# Recognizing a helix-and-loop surface on a Marinitoga HD domain-containing protein

A surface that mixes nonpolar side chains with charged ones poses a double problem: a binder must cover the former closely while leaving the latter either hydrated or suitably paired. Here a 67-residue minibinder meets such a surface on an HD domain-containing protein from Marinitoga. All structures and binding effects are model predictions, and experiments might show otherwise.

Target sequence: MVNIEEKIFEFLYTLELDITHDLGHIKRVTHNARIIAEKEGGNLSIVTYAALLHDIAKKDEVDGKIKDHALEGAQRAEDFLNRLNYKNASDVAFCIASHKLKKTNILEANILIDADRLDLLGHIGLARVLMNKKRKSIEEHIEYIEKKILLIPQNMNTETGKKIALEKIKIIIDFVNNIKKEIKNTYN

Starting binder: DDDDDDSDFDARLRLAERILESLKRGLKELKRKSDDDDDDDDREQIELYKKLIAYAEEKIKRYKEAR

In silico complex, binder last:
Amino acid sequence: MVNIEEKIFEFLYTLELDITHDLGHIKRVTHNARIIAEKEGGNLSIVTYAALLHDIAKKDEVDGKIKDHALEGAQRAEDFLNRLNYKNASDVAFCIASHKLKKTNILEANILIDADRLDLLGHIGLARVLMNKKRKSIEEHIEYIEKKILLIPQNMNTETGKKIALEKIKIIIDFVNNIKKEIKNTYN
Amino acid sequence: DDDDDDSDFDARLRLAERILESLKRGLKELKRKSDDDDDDDDREQIELYKKLIAYAEEKIKRYKEAR
């Protein structure tokens, strides 16, 4: 019997991912997806394999070689899993293809969407958001956090994802409140 | 043990068809909301739904041709 998860890790280690940060992200999203699936139901192997494989085309997108890592990654993941005779390869591919959607009507895809969003929260999520070089100032980061990040809990697709998001958002709310006070306390 | 490859293939096709139907319903509902709420995020989601529908249709076509 082929150990599919072991083969997925072997495959991941052959990829030129964006360094340990990308592999760390993949592992955290997989952890989140499994926690949500254990409480919400859904096929655990589908969510696990989808989370592990969801960013395999991301470096090619960053390098400008492809337009959409979700669609390309879905095709690559399906081909890979089909070669291993995994019966639910198309389900995994759908989860990966749809992980940029706000929601779907498929539980496992919604679990992946929630699990990926959770990695924008907590201390690690805040650090990841602040490291994004698209935003050129502290004020632009604060605006992005208020307009997008603070809405994550209410936009979760699962109750478990929402509960986890509500705990992890607390330090981000505190950060925003305190940094806005510091901005006001400046020489004019 | 006994492996039913024909049943597994048909199950993949039926699932892909249900996913396509789900995507089409989701797109229709999103378009209705977008007409009422001029939101750029909704336009991006509409384009993603269209790409996913095309992806699912291509998969269904390939499965039917392989039968």

The starting binder, which the model cannot place reliably on the target, is the first baseline. Each mutant is compared with the baseline of the moment, and mutations always refer to binder residues.

## 1. D41->E

D41->E leaves the predicted interaction essentially unchanged. It lengthens an acidic side chain in the binder's second helix by one methylene. Neither version docks convincingly, and the baseline stays.

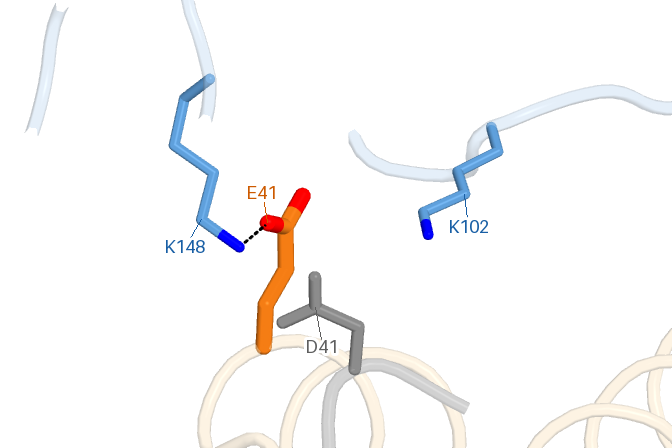
D41->E near target K102 and K148, with the old side chain gray, the new one orange and target residues blue. Each close-up shows one of several predicted models, with close polar atoms joined by dashes; the text counts only contacts that most of the models share.

## 2. D3->Y

With D3->Y, the design comes out about level in the prediction. An aromatic ring replaces a carboxylate in the binder's N-terminal loop, but the binding mode remains undefined. The mutation is not kept.

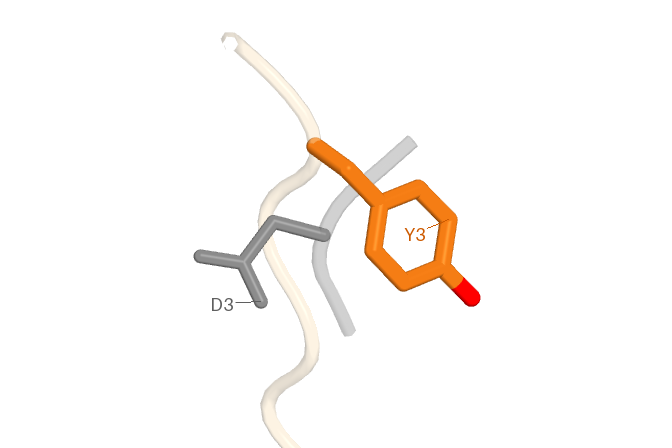
D3->Y, with the old binder laid onto the new pose and no target residue close enough to draw.

## 3. L48->Y/K51->R

L48->Y/K51->R is predicted to stabilize the complex, and a defined pose emerges. In the second helix, Y48 lies against target K100 and L101 and hydrogen-bonds to the backbone of target A97, something leucine's side chain cannot do. R51 forms a salt bridge with target D68. Both contacts plausibly help position the helix, though their shares cannot be separated. This mutant becomes the baseline.

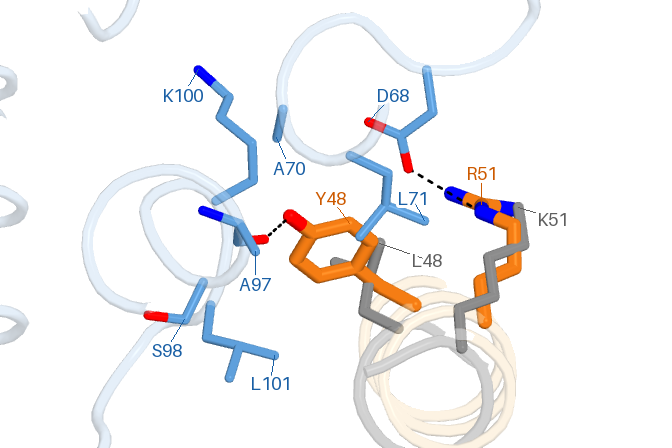
L48->Y/K51->R among target D68, A97, K100 and L101.

## 4. R12->E/L52->G

R12->E/L52->G is a much poorer predicted binder, with no dependable pose. In the baseline, R12 of the first helix only grazes target N82 and S90, while L52 of the second covers target A97, S98 and L101. Glycine removes that cover and favors helices poorly, but the charge reversal at position 12 may also contribute.

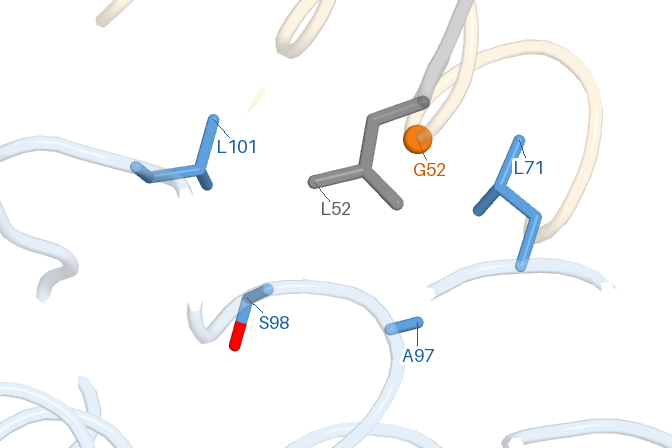
L52->G beside target L71, A97, S98 and L101.

## 5. L23->I/Y49->W

The modelled interaction gets weaker with L23->I/Y49->W, and the docking becomes uncertain. L23, in the first helix, brushes target F94 and L101; Y49, in the second, rests on L101. Both replacements preserve hydrophobic character, so shape may be the difficulty, whether from isoleucine's branching near the backbone or tryptophan's larger ring.

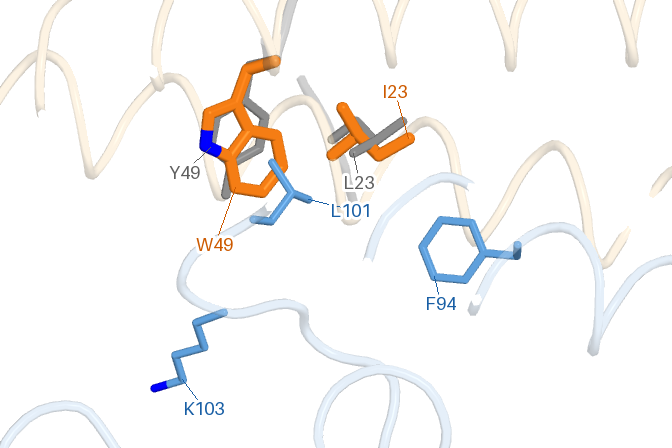
L23->I/Y49->W near target F94, L101 and K103.

## 6. R12->E/Y55->E

R12->E/Y55->E is expected to reduce affinity sharply. Y55, in the second helix, had packed against target L71 and A97; with the mutations, no clear pose survives. A carboxylate is costly to shield from water and probably suits that nonpolar patch badly, although R12->E again prevents assigning the loss to one site.

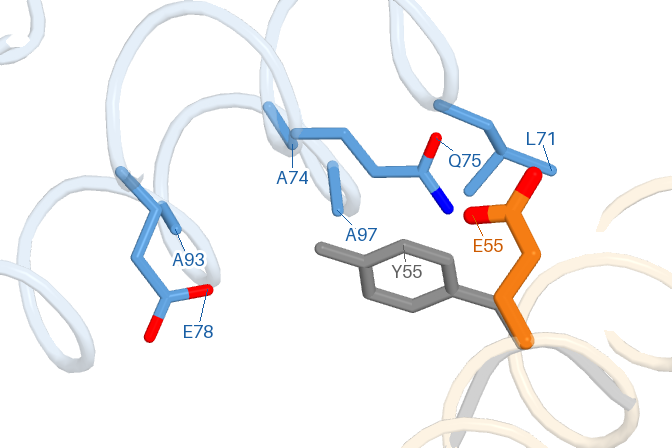
Y55->E laid onto the earlier design's pose, near target L71, A74, E78 and A97.

## 7. R62->P

R62->P comes out behind in the prediction and no longer docks reliably. R62 makes only glancing contact with target Q75, so the likelier cause lies in the backbone: proline lacks an amide hydrogen and may distort the binder's second helix.

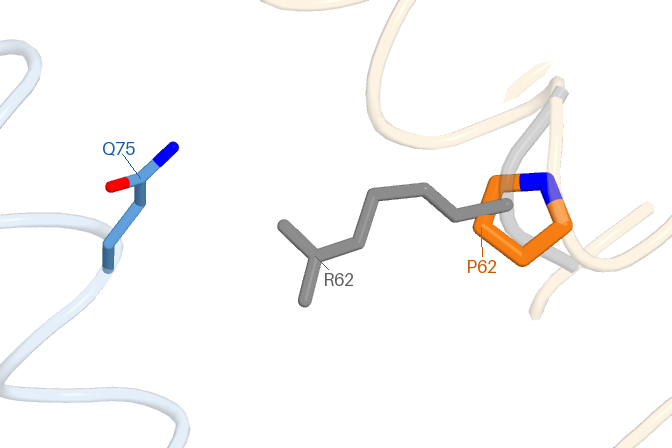
R62->P laid onto the earlier design's pose, beside target Q75.

## 8. Y48->E

Y48->E is predicted to destabilize the complex. The ring that lay against target K100 and L101 is gone, as is the hydroxyl that could donate a hydrogen bond to the backbone of A97, and the pose becomes indeterminate. This single mutation suggests that tyrosine's packing and hydrogen bonding are worth more than any attraction of glutamate to the target lysine.

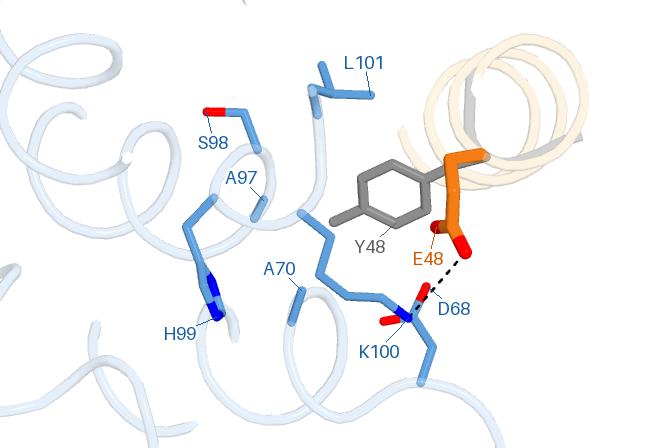
Y48->E among target D68, A97, K100 and L101.

## 9. R12->N/Y49->W

For R12->N/Y49->W, the modelled interaction gets far weaker, leaving no settled pose. Tryptophan again replaces the tyrosine on target L101. Every mutant lacking R12 has fallen far behind, which its light contacts with target N82 and S90 do not explain. Neither position has been changed alone, so both remain suspects.

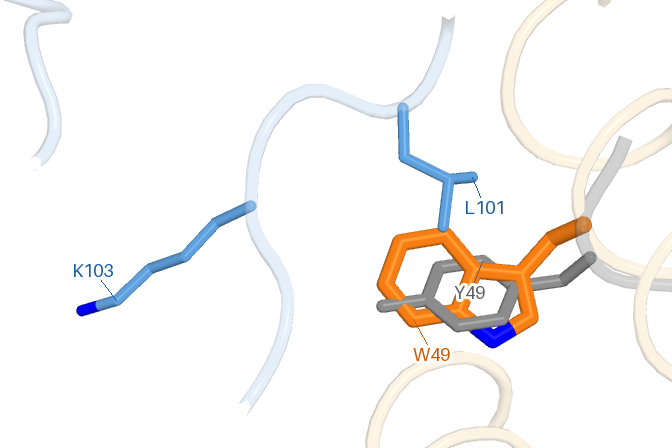
Y49->W beside target L101 and K103.

## 10. L52->F

L52->F is expected to enhance affinity greatly. Phenylalanine keeps leucine's contacts with target A97, S98 and L101 and also reaches L71 and F94, apparently filling a hydrophobic space that leucine only partly occupied.

The rest of the interface adjusts. Binder L15 and A16 now meet target F94, and Y48 meets target D68, while binder Q45 leaves target L101 and Y55 leaves A97. This mutant is the new baseline.

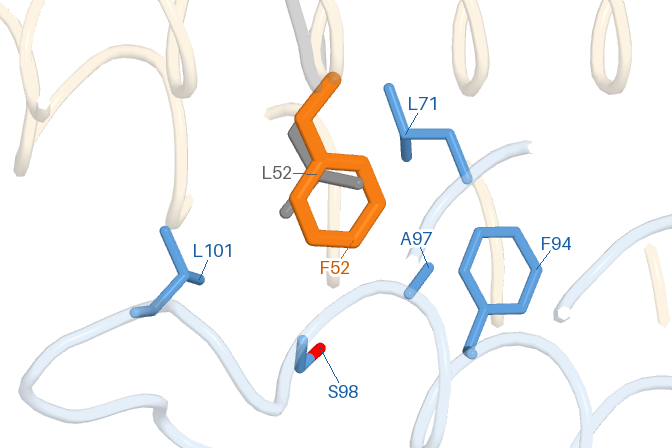
L52->F among target L71, F94, A97, S98 and L101.

## 11. A16->Q

A16->Q comes out far behind in the prediction. Alanine's methyl group, on the first helix, sits against target F94, whereas glutamine finds no lasting partner. Binder L15 loses target D91 and F94, and R12 loses S90, suggesting that the longer, polar side chain pries this helix away.

Binder Q45 gains contact with target L101 and a hydrogen bond to the K102 backbone, which fail to compensate. Binder R51 also approaches the like-charged target K100.

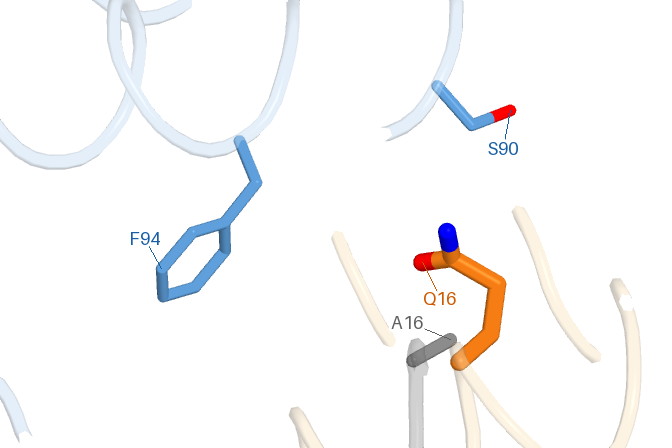
A16->Q beside target S90 and F94.

## 12. Y48->Q/Y55->F

Y48->Q/Y55->F is predicted to destabilize the complex severely, and the model cannot place it with confidence. Baseline Y48 spans target D68, A70, L71, K100 and L101 while hydrogen-bonding to the A97 backbone; Y55 touches target L71 and F94. Glutamine can donate a hydrogen bond but lacks the ring's broad face. Given Y48->E, position 48 is the likelier source of the loss.

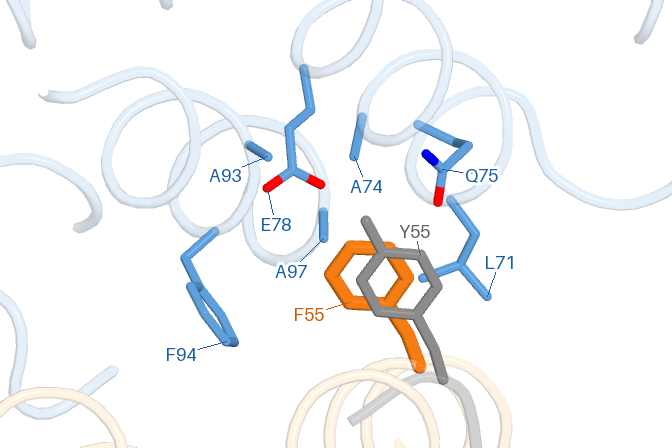
Y55->F near target L71, A74, F94 and A97.

## 13. D8->I/Y55->F

D8->I/Y55->F is a better predicted binder. In the first helix, D8 had no persistent contact, and I8 just reaches target K87. F55 keeps target L71 and trades F94 for A74, a nonpolar setting that may have little use for a hydroxyl. Binder Y63 loses a hydrogen bond to target S90.

Either mutation could supply the gain, and both enter the baseline. Since F55 is tolerated here, Y48->Q looks more responsible for the preceding result.

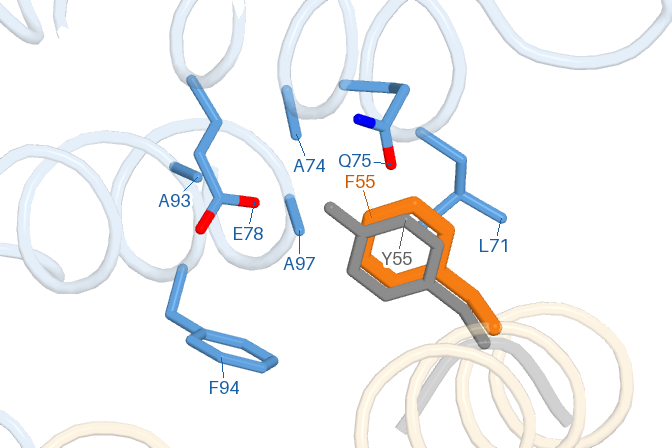
Y55->F with target L71, A74, F94 and A97 nearby.

## 14. F52->N

F52->N makes the modelled interaction much weaker. The small polar amide gives up the ring's packing against target L71, F94, A97, S98 and L101 and merely skims D68. The binder shifts: A16 and I19 leave target F94, and L15 moves from target D91 to A93.

New salt bridges, from binder R12 to target D79 and binder R18 to target D91, do not recover the loss. Hydrophobic bulk at position 52 appears to hold both helices in place.

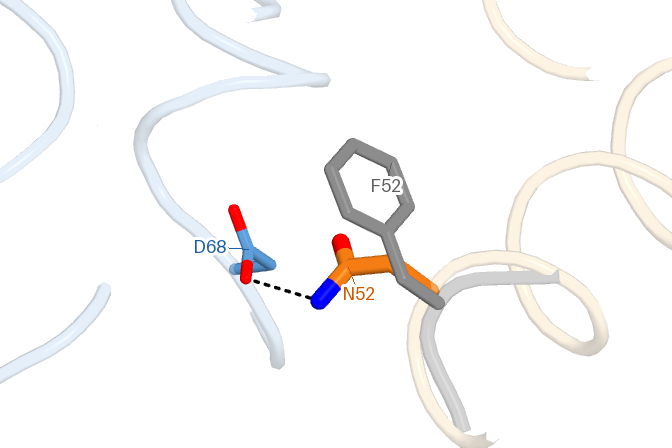
F52->N and target D68, with the old binder laid onto the new pose.

## 15. R51->E/Y63->V

A large reduction in affinity is expected for R51->E/Y63->V. R51 had paired with target D68 despite lying against the positive K67; E51 loses that bridge and only brushes target K67 and L71. Valine, late in the second helix, cannot reproduce Y63's hydrogen bond to target E78. Binder Y48 also loses target D68, and K59 loses F94. Removing partners for the target's carboxylates probably matters, but neither mutation is isolated.

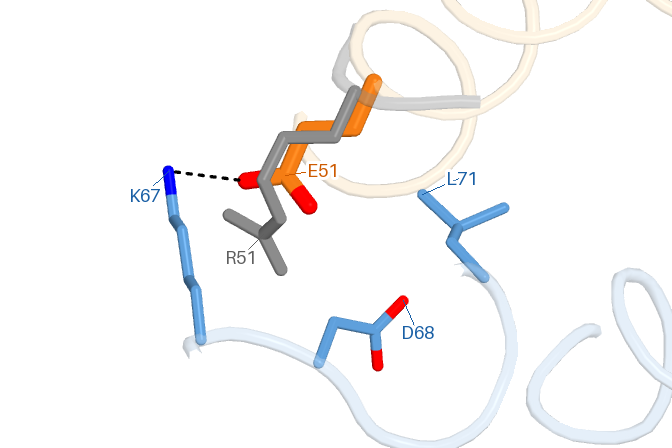
R51->E near target K67, D68 and L71.

## What the target asks of a binder

The best design is mutant 13, which carries D8->I/L48->Y/K51->R/L52->F/Y55->F. It is a far better predicted binder than the start, with a confidently modelled interface.

Final binder: DDDDDDSIFDARLRLAERILESLKRGLKELKRKSDDDDDDDDREQIEYYKRFIAFAEEKIKRYKEAR

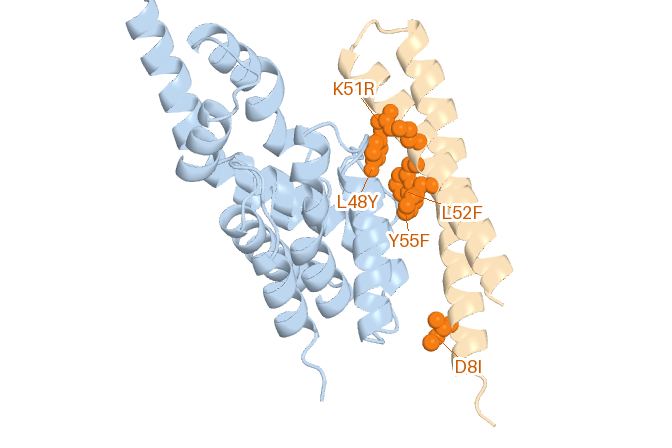
The final complex, with the target pale blue, the binder pale orange and side chains that differ from the start as orange spheres.

The predictions favor an aromatic core on the binder's second helix. Position 52 does best with phenylalanine, reaching target L71, F94, A97 and L101. Position 48 favors tyrosine, which combines packing with a hydrogen bond to the target's A97 backbone. F55 covers target L71 and A74, and Y49 rests on L101. From the first helix, L15, a small A16 and I19 gather around target F94.

Polar pairs border this core. Binder R51 pairs with target D68, and binder K59 and Y63 with target E78, while binder D41 and D42 meet target K148 and K102, respectively. Their individual worth is not established.

The predictions disfavor small or polar residues at position 52, glutamate in place of Y48, glutamine at 16 and proline at 62. Evidence from combined mutations also cautions against replacing R12, enlarging Y49 or making positions 51 and 55 acidic. Above all, they favor close nonpolar packing, whose loss added salt bridges do not make good here.